Client: Which surface of the target does this binder cover?

Consultant: A mostly helical patch, with adjoining loops, on a bacterial DNA-binding response regulator. The 81-residue minibinder meets it with its first two helices. The structures and binding effects, however plausible, are all computed rather than measured.

Client: The target sequence is: MVPRVLIVDDHAAFRSFAHRVLVADGLVVVGEAADGAAAIAAAPRLRPDVVLLDVGLPDMDGFAVAAALDAQDEAPAVVLVSSRSRDDYGSLVDASSAVGFIAKSALSGDLVRRLLEPGR

The starting binder is: SQLRRDVRKFLGYIKGFFEEAKAAGKLNDDARNFIKEVLIALAKKLVEDEGLYQRIRRILEEPTAEALARVIRILEEVLAQ

Call the best design so far the template. In the binder's first helix, Glu20 lies against the target's Arg20 and forms a salt bridge with it. Does E20F make the binder less sticky?

Consultant: No, it is predicted to become stickier, and this candidate becomes the template. Phe20 rests against the same arginine, and the binder's Asp30 gains contact with the target's Ala13. A ring along arginine's flat end may be worth more than an exposed charge pair.

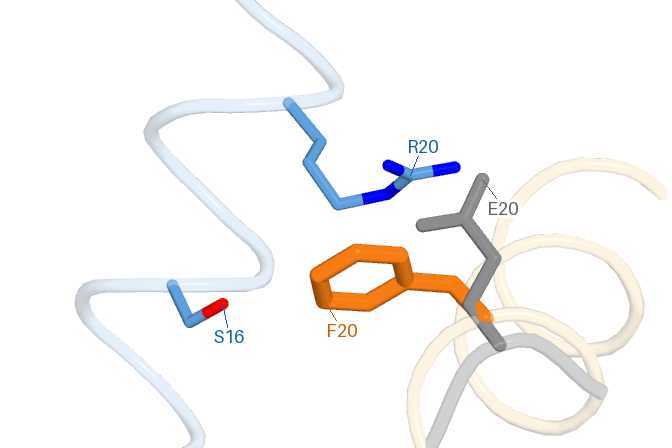
E20F beside the target's Ser16 and Arg20, with the old side chain gray, the new one orange and target residues blue. Each close-up shows one of several predicted models, with close polar atoms joined by dashes; a bond that most other predictions lack is treated as absent in the text.

Client: The binder's Phe17, also in the first helix, touches the target's Ala13, Ser16 and Phe17. Is binding increased, decreased or unchanged by F17E?

Consultant: Greatly decreased, in the prediction. No reliable bound arrangement emerges, probably because a charge suits this largely nonpolar patch poorly.

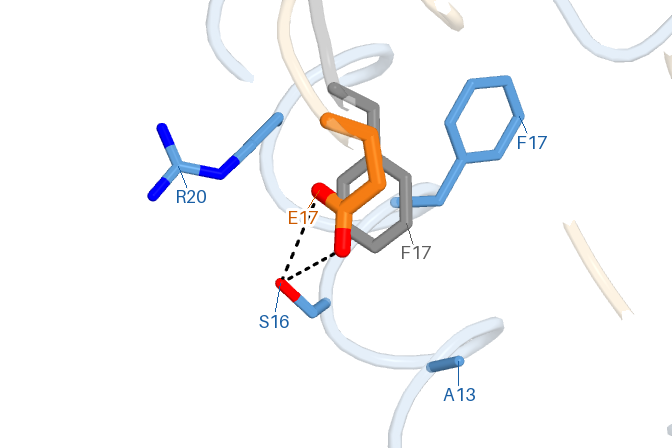
F17E with the target's Ala13, Ser16, Phe17 and Arg20.

Client: Earlier in that helix, Phe10 contacts the target's Phe17, Ser105, Ala106 and Leu107. Does F10L improve on the template?

Consultant: No, predicted binding declines sharply. Of those partners, leucine keeps only Ser105, although the binder's Lys9 gains a salt bridge to the target's Asp25. Leucine seems to give up the ring's reach without offering a polar bond in return.

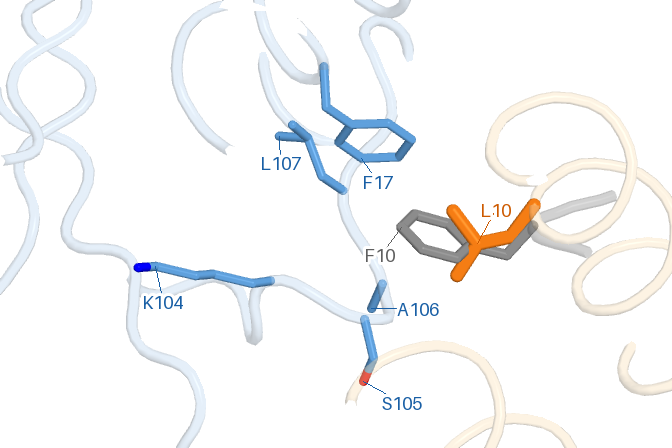
F10L with the target's Phe17 and Lys104 through Leu107.

Client: The binder's Tyr13, in the first helix, leans on the target's Phe17 and Val21 and hydrogen-bonds to its Asp25. Would Y13K mature affinity?

Consultant: Yes, it matures predicted affinity, and the swap joins the template. Lysine keeps both nonpolar contacts and makes a salt bridge with Asp25, while the binder's Lys9 loses its bridge to the target's Asp110. The new charge pair may account for the gain.

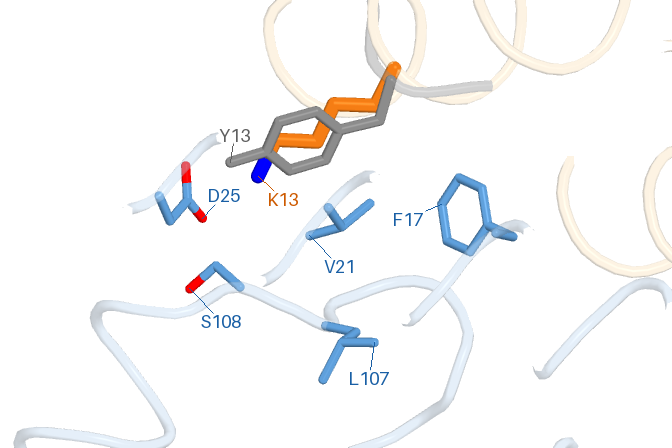
Y13K with the target's Phe17, Val21, Asp25, Leu107 and Ser108.

Client: In the binder's second helix, Asp30 touches the target's His11 and Ala13, hydrogen-bonding to that histidine and to the backbone of Ala12 and Ala13. Is the D30E candidate less sticky?

Consultant: Yes, far less sticky, as modelled. Glutamate keeps the backbone bonds and touches all three residues, but loses the hydrogen bond to His11. Its extra carbon probably pushes the carboxylate out of position.

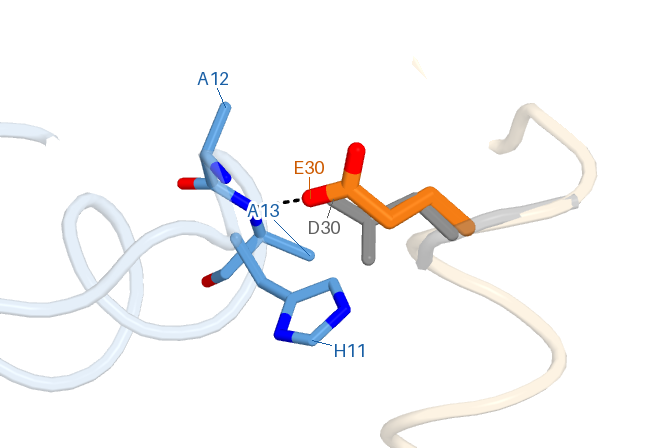
D30E with the target's His11, Ala12 and Ala13.

Client: In this template, the binder's Phe17 meets the target's Ala13, Ser16, Phe17 and Arg20. How would you classify the effect of F17L?

Consultant: Computed binding is greatly decreased, with no dependable placement on the target. Being hydrophobic is apparently not enough here without a broad, flat ring.

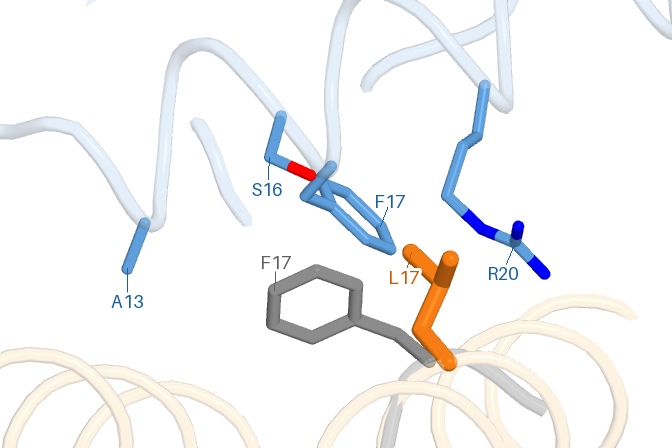
F17L laid onto the earlier design's pose, with the target's Ala13, Ser16, Phe17 and Arg20.

Client: Does F17E, replacing that same ring now that the binder carries Lys13, improve binding?

Consultant: No, predicted binding declines steeply. This time glutamate touches the target's Phe17 and forms a salt bridge with its Arg20, but loses Ala13 and Ser16. The bridge seemingly cannot repay the lost coverage.

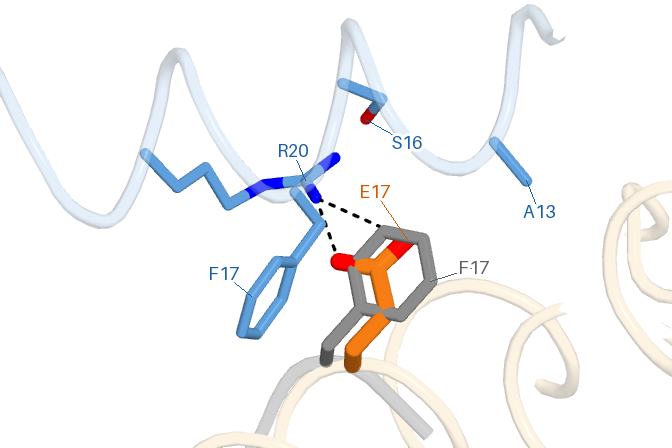
F17E among the target's Ala13, Ser16, Phe17 and Arg20.

Client: Would F17W, a larger ring against those same four target residues, be affinity-maturing?

Consultant: No, it badly erodes expected affinity. Tryptophan contacts the target's Ala13, Ser16 and Phe17 and adds a hydrogen bond to Ser16, but leaves Arg20. Bulk may be the trouble, though the contacts hardly explain so large a loss.

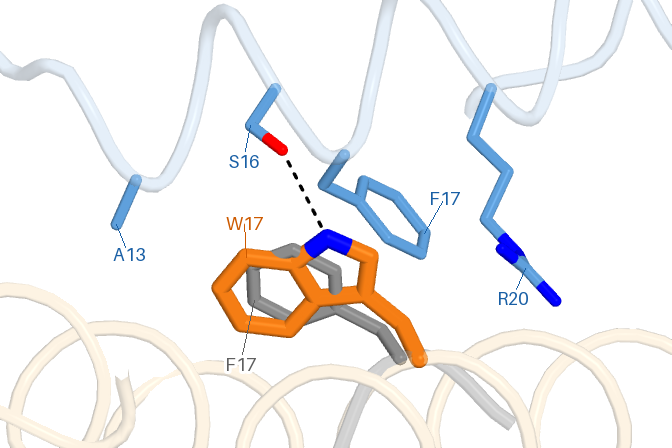
F17W with the target's Ala13, Ser16, Phe17 and Arg20.

Client: The binder's Phe10 still spans the target's Phe17 and Ser105 through Leu107. Does F10S leave it less sticky?

Consultant: No, it is predicted to be stickier, and Ser10 enters the template. Serine hydrogen-bonds to the backbone of the target's Ser105. The binder's Lys13 now reaches the target's Ser108, and the binder's Phe34 the target's Lys104. A small polar residue may let the helices settle closer while supplying a bond that leucine cannot.

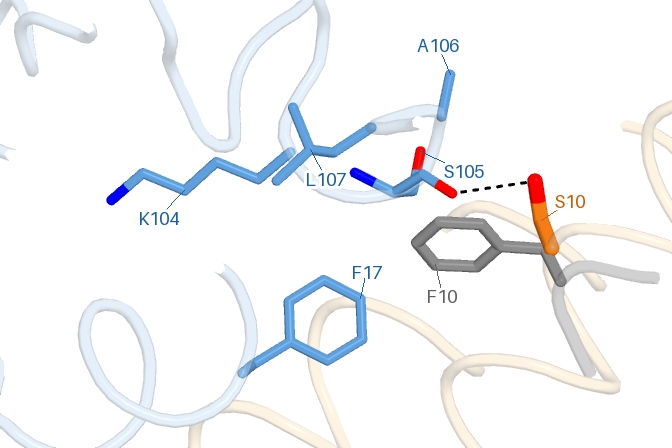
F10S with the target's Phe17 and Lys104 through Leu107.

Client: D30L replaces the binder's aspartate that bonds to the target's His11 and the backbone of Ala12 and Ala13. Is binding increased, decreased or unchanged?

Consultant: Heavily decreased, by prediction, and the binder finds no convincing position. Leucine's side chain cannot accept hydrogen bonds, which likely removes an anchor.

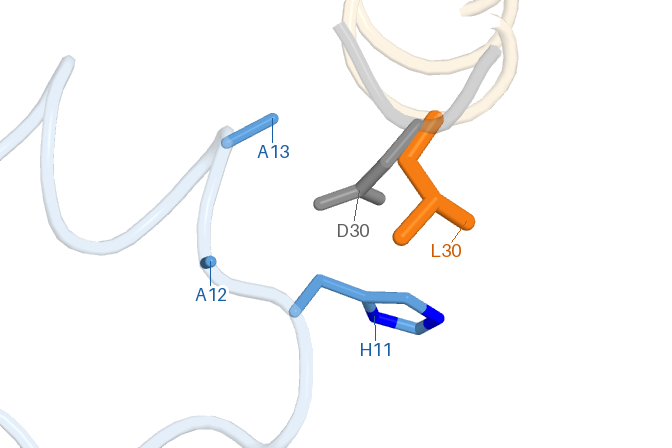
D30L with the target's His11, Ala12 and Ala13.

Client: Ile14, in the binder's first helix, sits against the target's Phe17. Does the I14Y candidate bind better than the template?

Consultant: No, modelled binding falls a long way, and the bound arrangement is uncertain. There may be no room for a long ring with a polar tip.

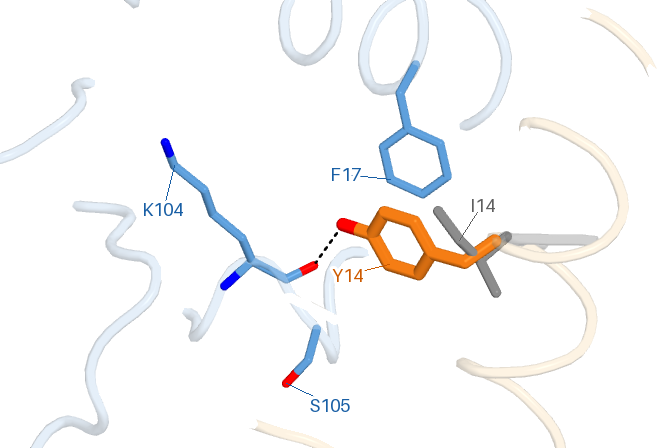
I14Y with the target's Phe17, Lys104 and Ser105.

Client: The binder's Phe20 rests on the target's Arg20. Would F20Y mature affinity?

Consultant: No, predicted affinity stays about flat, so the template keeps phenylalanine. Tyrosine makes the same contact, suggesting that the ring matters and the hydroxyl adds little.

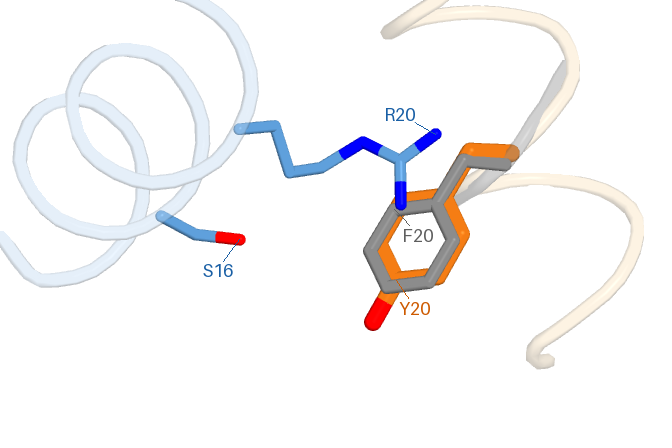
F20Y with the target's Ser16 and Arg20.

Client: The binder's Phe17 now covers the target's Ala13, Ser16 and Phe17. Does F17V make it less sticky?

Consultant: Yes, much less sticky in the prediction, with no trustworthy fit. Valine is presumably too short to cover that patch.

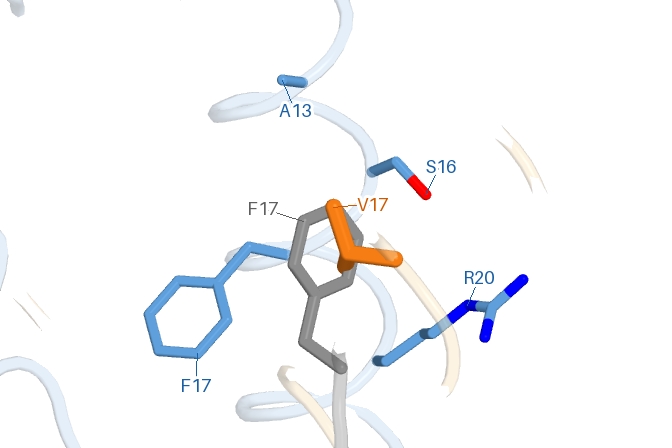
F17V with the target's Ala13, Ser16, Phe17 and Arg20.

Client: Starting from those same contacts, how would you classify F17Y?

Consultant: Computed binding is essentially unchanged, and the template stands. Tyrosine keeps the contacts and hydrogen-bonds to the backbone of the target's Ala13. Its six-membered ring probably preserves the fit, while the added bond brings no evident gain.

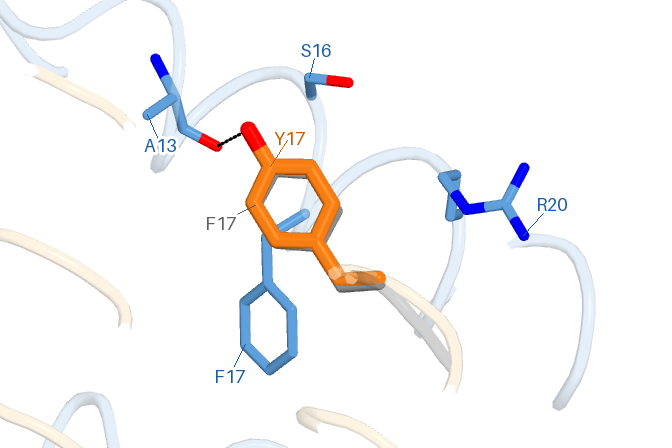
F17Y with the target's Ala13, Ser16, Phe17 and Arg20.

Client: Val38, in the binder's second helix, touches the target's Ser105. Does V38E improve binding?

Consultant: No, it is predicted to decline severely. Glutamate keeps that contact and hydrogen-bonds to the target's Ser83 and Ser105, including the latter's backbone. The binder's Ser10 and Ile14 also settle against Ser105. However, the binder's Lys13 gives up the target's Val21, Asp25 and Ser108, gaining a backbone bond to Leu107. The new bonds may pull the binder out of its better alignment.

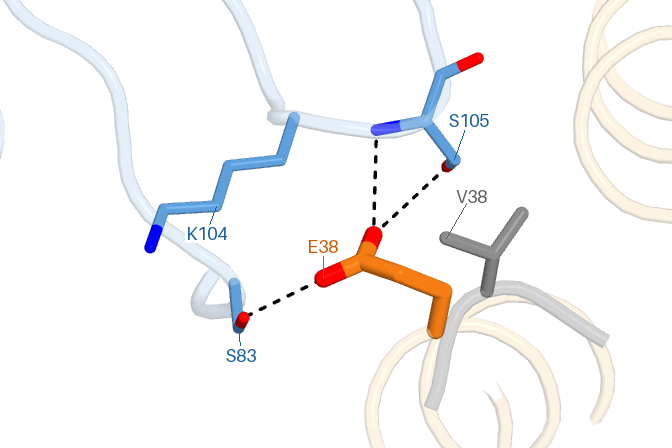
V38E with the target's Ser83, Lys104 and Ser105.

Client: One turn earlier, the binder's Phe34 nestles among the target's Ala13, Phe14, Phe17 and Lys104. Is F34I an affinity-maturing swap?

Consultant: No, it strongly erodes predicted affinity, leaving no well-defined complex. Isoleucine probably cannot fill the space beside the target's two rings.

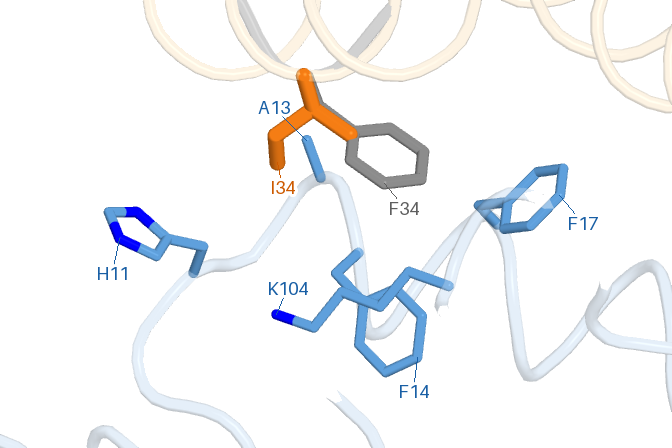
F34I laid onto the earlier design's pose, with the target's His11, Ala13, Phe14, Phe17 and Lys104.

Client: The binder's Lys13 lies along the target's Phe17, Val21 and Ser108 and pairs with its Asp25. Does going back with K13Y make the binder less sticky?

Consultant: No, it is modelled as about equally sticky, so lysine stays. Tyrosine keeps those contacts, with a hydrogen bond replacing the salt bridge, and the binder's Lys9 regains its bridge to the target's Asp110. Lysine's earlier advantage may depend on its surroundings, which now include the binder's Ser10.

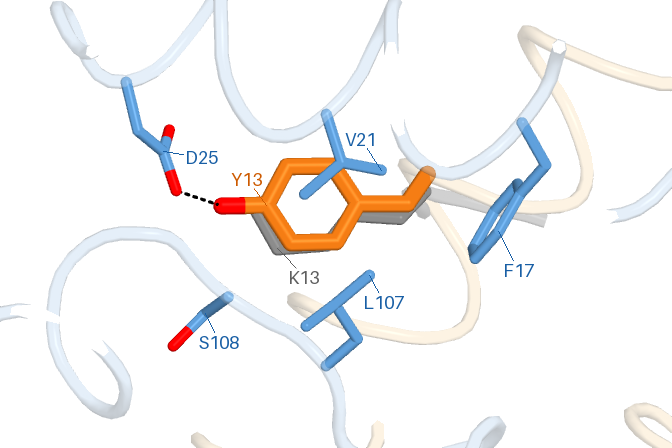
K13Y with the target's Phe17, Val21, Asp25, Leu107 and Ser108.

Client: Gly16, in the binder's first helix, only grazes the target's Arg20. Is binding increased, decreased or unchanged with G16Q?

Consultant: About unchanged, by prediction, and the swap is not kept. Glutamine makes no lasting contact with the target and probably faces solvent.

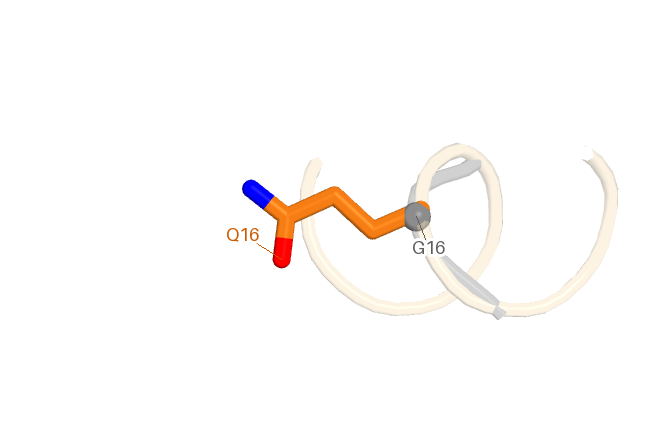
G16Q, with no target residue close enough to be drawn.

Client: Which candidate is best overall?

Consultant: The one carrying E20F, Y13K and F10S. It is predicted to bind far better than the start, with a confidently modelled interface. Its sequence is: SQLRRDVRKSLGKIKGFFEFAKAAGKLNDDARNFIKEVLIALAKKLVEDEGLYQRIRRILEEPTAEALARVIRILEEVLAQ

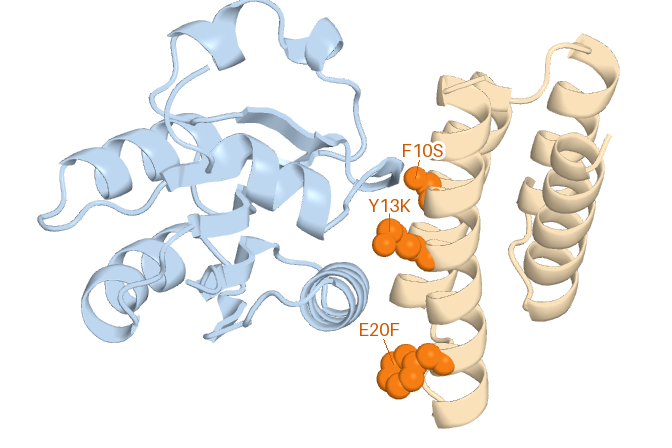
The whole final complex, with the target pale blue, the binder pale orange and the side chains changed from the start as orange spheres.

Client: So what does this target want from a binder?

Consultant: The predictions favor a nonpolar core around the target's Phe17, built from the binder's Ile14, Phe34 and a phenylalanine or tyrosine at position 17. Beside it, they favor aspartate at binder position 30, bonding to the target's His11 and the neighboring backbone.

Around that core, binder position 20 does best with phenylalanine or tyrosine against the target's Arg20, and position 10 with serine bonding to the backbone of the target's Ser105. Position 13 takes lysine or tyrosine, each with a nonpolar body and a tip that reaches the target's Asp25.

In the binder, the predictions disfavor glutamate at 17 or 38, aliphatic residues or tryptophan at 17, leucine at 10, tyrosine at 14, isoleucine at 34, and a longer or nonpolar side chain at 30. An extra hydrogen bond is not expected to help when it costs the existing fit.